User: Here are a bacterial acylphosphatase and a 91-residue minibinder designed against it.

Target: MTIRVNLVIRGHVQGVFYRASACDQARKLNISGYVRNLADGSVNAVAEGKSKDIQHFINWCKIGPENANVKEVSVTSEPVTNLKTGFQIIS

Starting design: SGFFFLHINPNKGGPFPGLSNKQIKKKIAKVKKLIKKRGVKGVDIDIEVEDDDDDDDDDAIAFLPIRMPKSKAPEHTERIKAIIAEVAAQN

This is the structural model for those sequences.
């Protein structure tokens, strides 16, 4: 089953290669979507893929790269697009 | 229709720093009671144990997944965080 989720990741998550690392993880999991920094210091990611792969991606997001300190991850469902767009870093 | 999931790290940088898993479980039980008493409906809080590849009987609590109705998420999040802060201040 394909699902789409909107994530907001809070903590020490900017300036630690979080977005690049998330992009690598999403591509390994064949996930479409994007990741960006938000002005409040959080990271936003939108991810669409098979539910098992999205769960693996969420679990990775809770940990992040070595220098990140993830305090909180919020997850909300969104309607699927069924578009295979790859996974991009955006502004 | 749908759910909002909020995953909070209870220890590192979170509301219950320096507490053992047993102490955190007691705090969460108190949080659950207050959520019910104050009429914050549709909320489910669980305790997610981190990967335990060691033969350690005291697994580290990695995150607290909090599920709530998506339509109530802004209000519920504010109230739940306030309750967590209240319980964190008790001893």

How does the binder sit?

Expert: All structures and outcomes here are computed predictions, not measurements. The binder's first strand lies alongside a target strand, with backbone hydrogen bonds from binder F5, H7 and N9 to target V75, V73 and K71. Binder F4 and L6 rest against target S74, and L6 also meets E72. Binder H7 and F63 reach the target's helical K62. From the binder's second helix, K70 contacts target T76 and S77, while K81 forms a salt bridge with E72.

User: Taking that as the working design, what does E48→L + K81→A do?

Expert: It ranks far worse, with no reliable placement on the target. Alanine cannot keep K81's salt bridge to target E72, a plausible cost. Binder E48, in a loop, has no steady contact to lose, but its share cannot be separated.

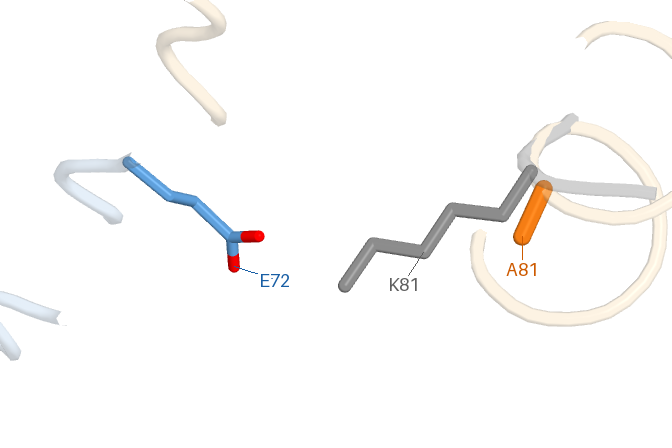
K81→A near target E72, overlaid on the earlier pose, with the old side chain gray, the new orange and target residues blue. Each close-up shows one of several predicted models, with close polar atoms joined by dashes; some don't hold up in repeat predictions, and the text doesn't count them.

User: What about N9→G + E48→D?

Expert: This is predicted to weaken binding greatly, and the pose becomes uncertain. Binder N9 pairs its backbone with target K71 just past the first strand. Glycine could still make that bond, but its flexibility may loosen the segment. Shortening E48 may also contribute.

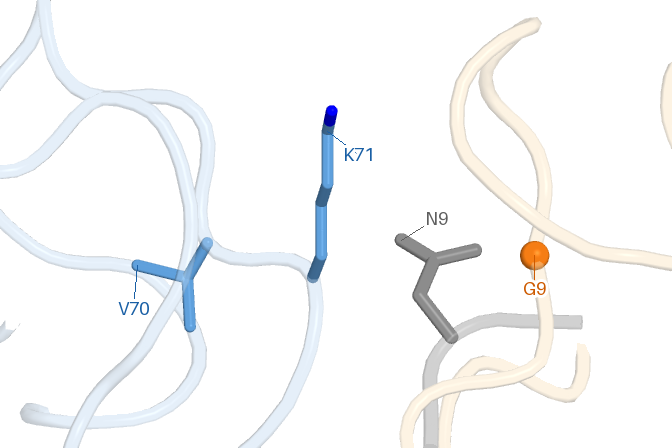
N9→G near target V70 and K71, overlaid on the earlier pose.

User: And F4→Y + I8→Y?

Expert: The mutant ranks worse. In the binder's first strand, F4 lies against target S74, while I8 only grazes K71 and E72. An added hydroxyl or a bulkier ring might disturb the strand, but there is no dependable pose to show how.

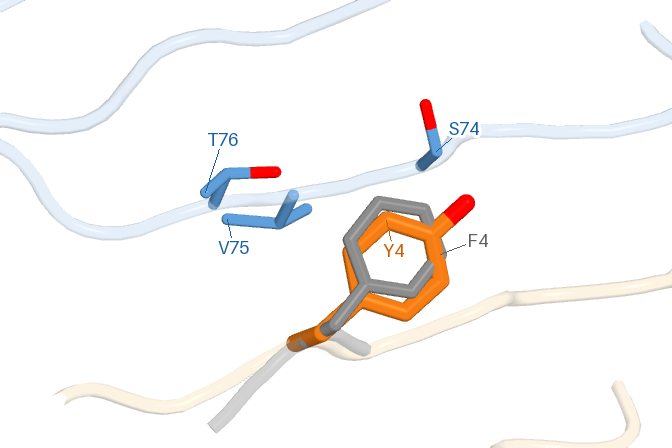
F4→Y beside target S74, V75 and T76.

User: How does F3→I + F63→L fare?

Expert: The modelled interface deteriorates sharply, leaving no trustworthy pose. Binder F3 only brushes target V75 and T76, whereas the loop residue F63 leans on target K62. Both replacements stay hydrophobic, so ring size or shape may matter at either site.

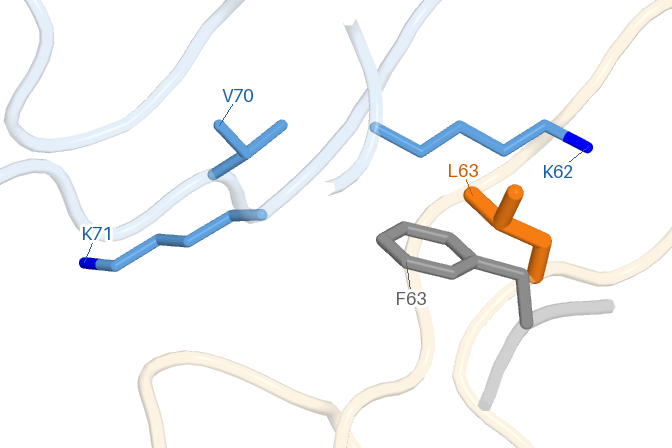
F63→L near target K62, V70 and K71, overlaid on the earlier pose.

User: What happens with L6→S + G13→K?

Expert: It ranks far worse and cannot be placed reliably. Small, polar serine probably gives up L6's packing against target E72 and S74. Binder G13 lies in a loop near target K71, where another positive charge could be unwelcome.

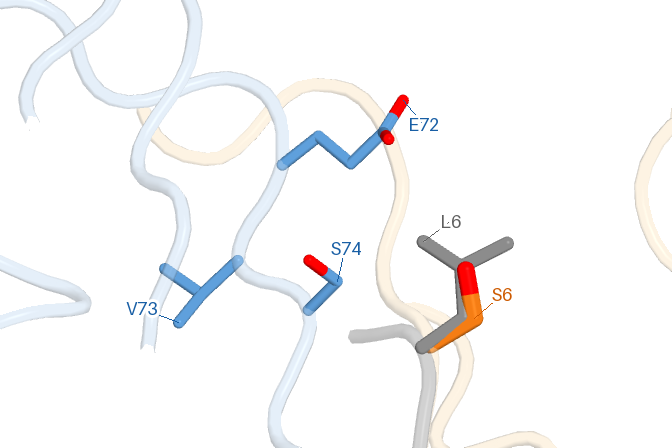
L6→S near target E72, V73 and S74, overlaid on the earlier pose.

User: And L6→F + F63→Y?

Expert: This pair is predicted to weaken binding. Binder Y63 keeps its contact with target K62 and adds hydrogen bonds to the backbone of K62 and V70. Binder F6, however, touches E72 without covering S74. That loss may outweigh the new bonds, though neither mutation appears alone.

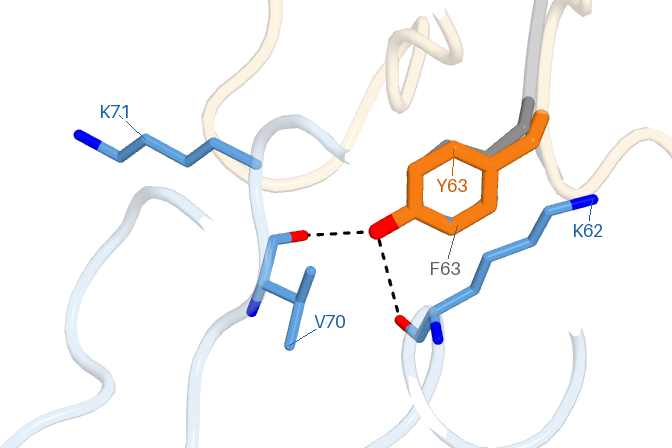
F63→Y with target K62, V70 and K71.

User: What does E48→D + K70→N give?

Expert: A far worse ranking, with an unsettled pose. Binder K70 lies along target T76 and hydrogen-bonds to the backbone of S77. Asparagine may be too short to do both, although the shorter acid at binder position 48 could share the blame.

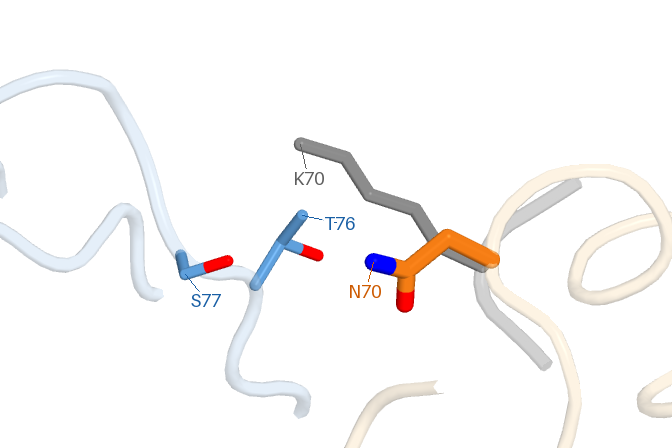
K70→N near target T76 and S77, overlaid on the earlier pose.

User: How about F4→Y + F63→L?

Expert: Predicted binding weakens greatly, and no convincing pose emerges. These binder residues originally meet target S74 and K62, respectively. Each mutation has already appeared in a poorer mutant, which casts suspicion on both without isolating either.

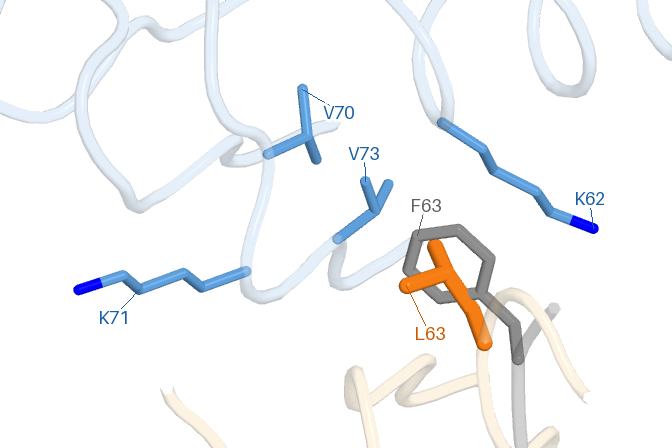
F63→L with target K62, V70, K71 and V73.

User: And I8→K + K12→H?

Expert: It ranks far worse, with its placement in doubt. Binder I8 only skims target K71 and E72, and binder K12 hardly reaches target N69, so the contacts explain little. Charging a hydrophobic strand position might disturb the binder's own fold.

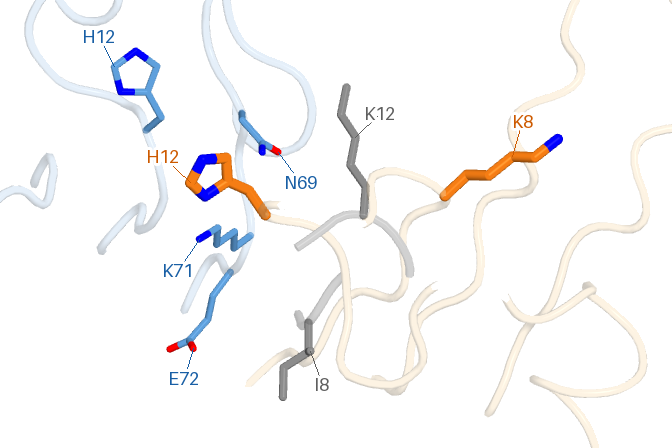
I8→K + K12→H near target H12, N69, K71 and E72, overlaid on the earlier pose.

User: What comes of L6→A + G13→S?

Expert: The modelled interface deteriorates severely, and the binder has no clear position on the target. Alanine is probably too small to cover target E72 and S74 as binder L6 does, echoing the mutant with serine there. Binder G13 only grazes target K71, but both mutants also replace this glycine, so lost loop flexibility is another possible cause.

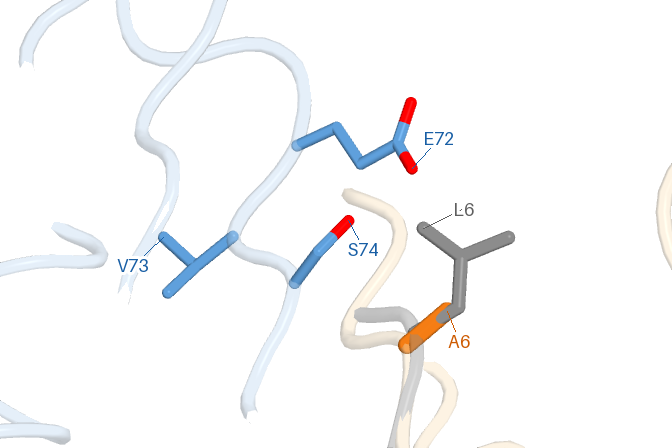
L6→A beside target E72, V73 and S74.

User: What about H7→Y + N9→Y?

Expert: The modelled interface improves, and this becomes the working design. Binder Y7 loses histidine's hydrogen bond to target K62 but keeps its other contacts and reaches V75. Y9 retains the contacts with target K71 and adds a hydrogen bond to K62's backbone. Binder F3 also settles against target V5 and forms backbone bonds with S77. The larger rings may seat the whole strand better, though their contributions cannot be separated.

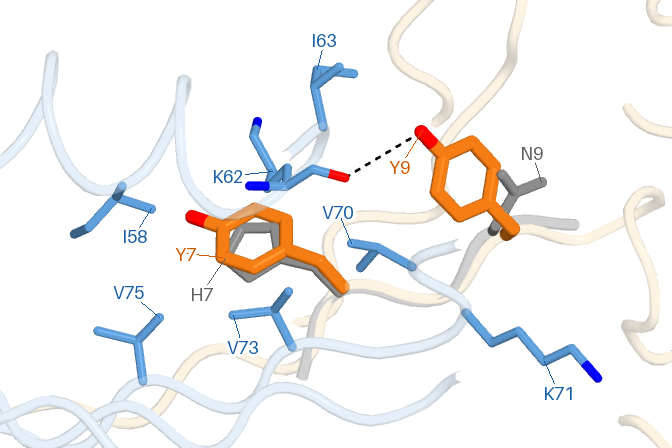
H7→Y + N9→Y with target K62, K71, V73 and V75.

User: What does F4→P + A62→Q do?

Expert: It ranks far worse, and the binder adopts a different pose. Binder position 4 leaves target S74 and T76 for M1. Binder Q62, replacing an alanine without steady contacts, engages target Q55, I58, N59 and K62. Proline lacks a backbone NH and suits strands poorly, so it may disrupt the pairing.

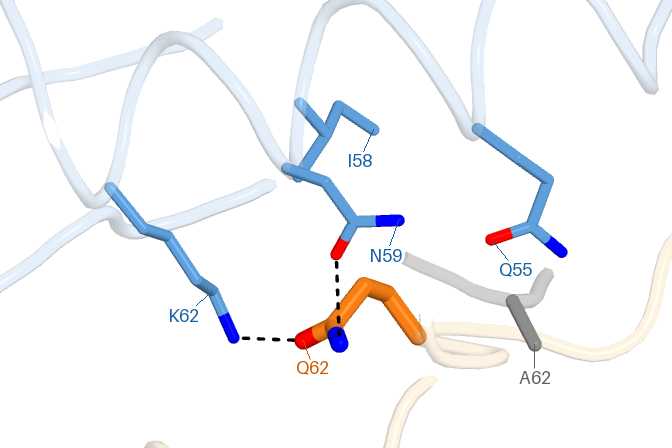
A62→Q near target Q55, I58, N59 and K62, with the old binder overlaid on the new pose.

User: And Y9→D + F63→W?

Expert: This is predicted to strengthen binding, and both mutations carry forward. Binder D9 loses the hydrogen bond to target K62's backbone but keeps its contacts with K71. W63 spreads across target K62, V70 and K71, where phenylalanine covers only K62. The broader ring is a plausible, unisolated source of the gain.

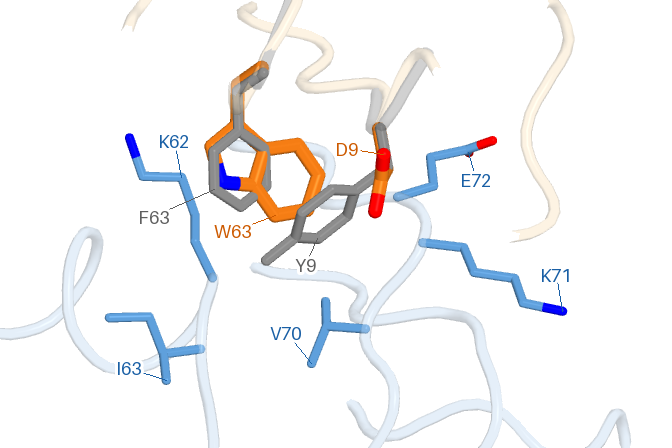
Y9→D + F63→W with target K62, V70 and K71.

User: How does F3→L + F5→W fare?

Expert: The modelled interface deteriorates. Binder L3 loses the contacts with target V5 and S77, making a backbone hydrogen bond to T76 instead, and binder F4 slips off T76. W5 keeps the backbone bond to target V75. This end of the strand appears less well seated.

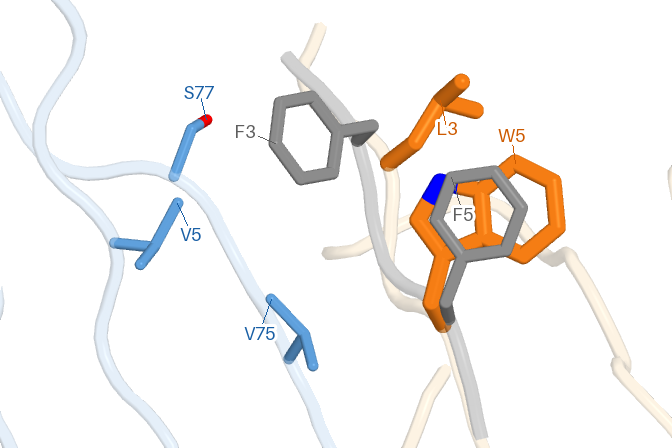
F3→L + F5→W with target V5, V75 and S77.

User: What about D9→Y + N21→S?

Expert: It ranks better and becomes the working design. Binder Y9 makes the same contacts with target K71 as aspartate, while binder K12 gains a backbone hydrogen bond to K71. Position 21, in the binder's first helix, has no steady target contact either way. Tyrosine may position the loop better, but an indirect effect of serine remains possible.

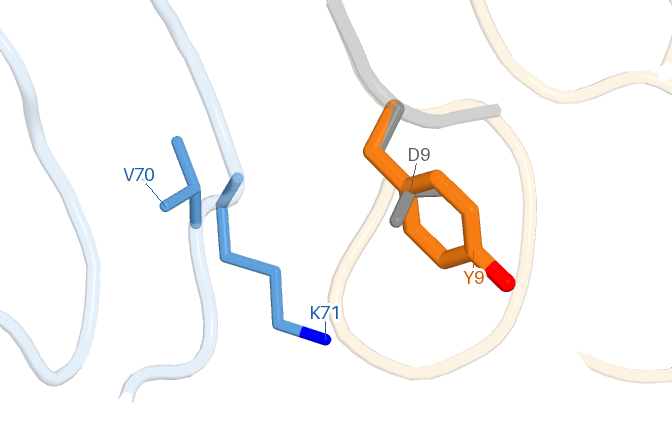
D9→Y beside target V70 and K71.

User: And G13→F + E48→D?

Expert: Predicted binding weakens. Binder F13 gains packing against target N69 and K71, but binder K12 loses its bond to K71. In the working design, binder E48 now forms a salt bridge with target K62. D48 loses it, probably because aspartate is one carbon shorter.

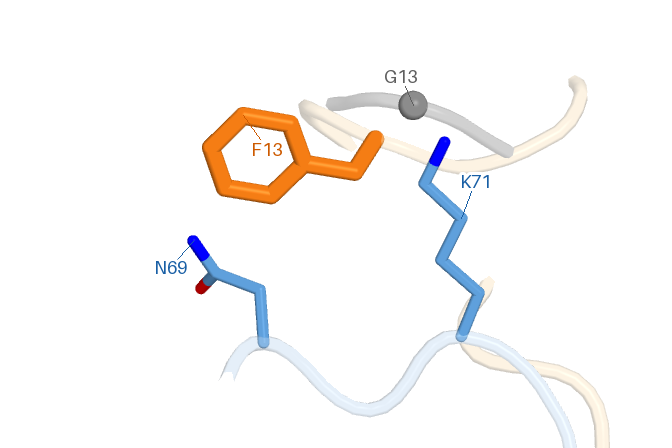
G13→F beside target N69 and K71.

User: What happens with F5→I + K70→Y?

Expert: The mutant ranks worse. Binder I5 preserves the backbone bond to target V75. Y70 still lies against target T76 but loses lysine's hydrogen bond to the S77 backbone, the most visible candidate for the decline.

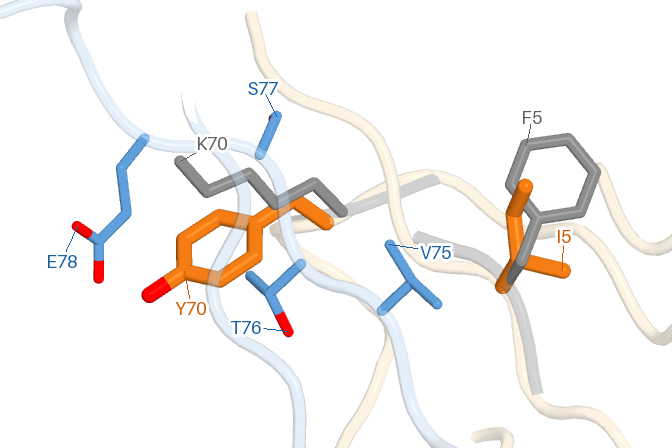
F5→I + K70→Y with target V75, T76, S77 and E78.

User: And F5→L + D57→E?

Expert: The ranking is essentially unchanged, so the working design stays. Binder L5 keeps the backbone bond to target V75, and binder loop position 57 has no steady contact before or after. Binder F3 and Y7 lose their packing against target V5 and V75, respectively, with little apparent cost.

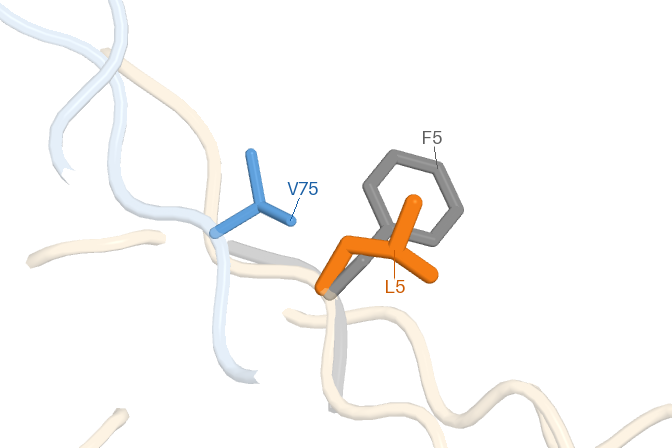
F5→L beside target V75.

User: Which design is best overall?

Expert: The one carrying H7→Y + N9→Y + N21→S + F63→W. It ranks far better than the start, and its interface is predicted with confidence.

Final design: SGFFFLYIYPNKGGPFPGLSSKQIKKKIAKVKKLIKKRGVKGVDIDIEVEDDDDDDDDDAIAWLPIRMPKSKAPEHTERIKAIIAEVAAQN

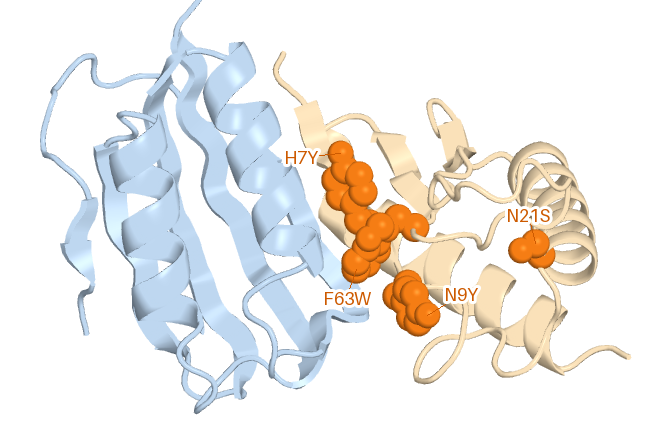
The final complex, with the target pale blue, the binder pale orange and side chains that differ from the start as orange spheres.

User: What does this target want from a binder?

Expert: The predictions favor a strand and adjoining loop whose backbone pairs with target S77, V75, V73 and K71 through binder positions 3, 5, 7 and 9. Aromatic side chains furnish much of the packing: binder F3 against target V5, F4 against S74 and T76, Y7 across K62, V73 and V75, Y9 against K71, and W63 over K62, V70 and K71. Such rings suit valines and the hydrocarbon stems of lysines. Binder L6 covers target E72 and S74, while position 5 works through its backbone and tolerates leucine.

Around that core, the predictions favor long charged side chains: binder E48 for target K62, K81 for E72, and K70 for the S77 backbone. Because the mutations come in pairs, individual warnings are tentative, but the poorer mutants argue against shortening those side chains, putting proline or a new charge in the strand, shrinking position 6, or giving up the rings at positions 3 and 63.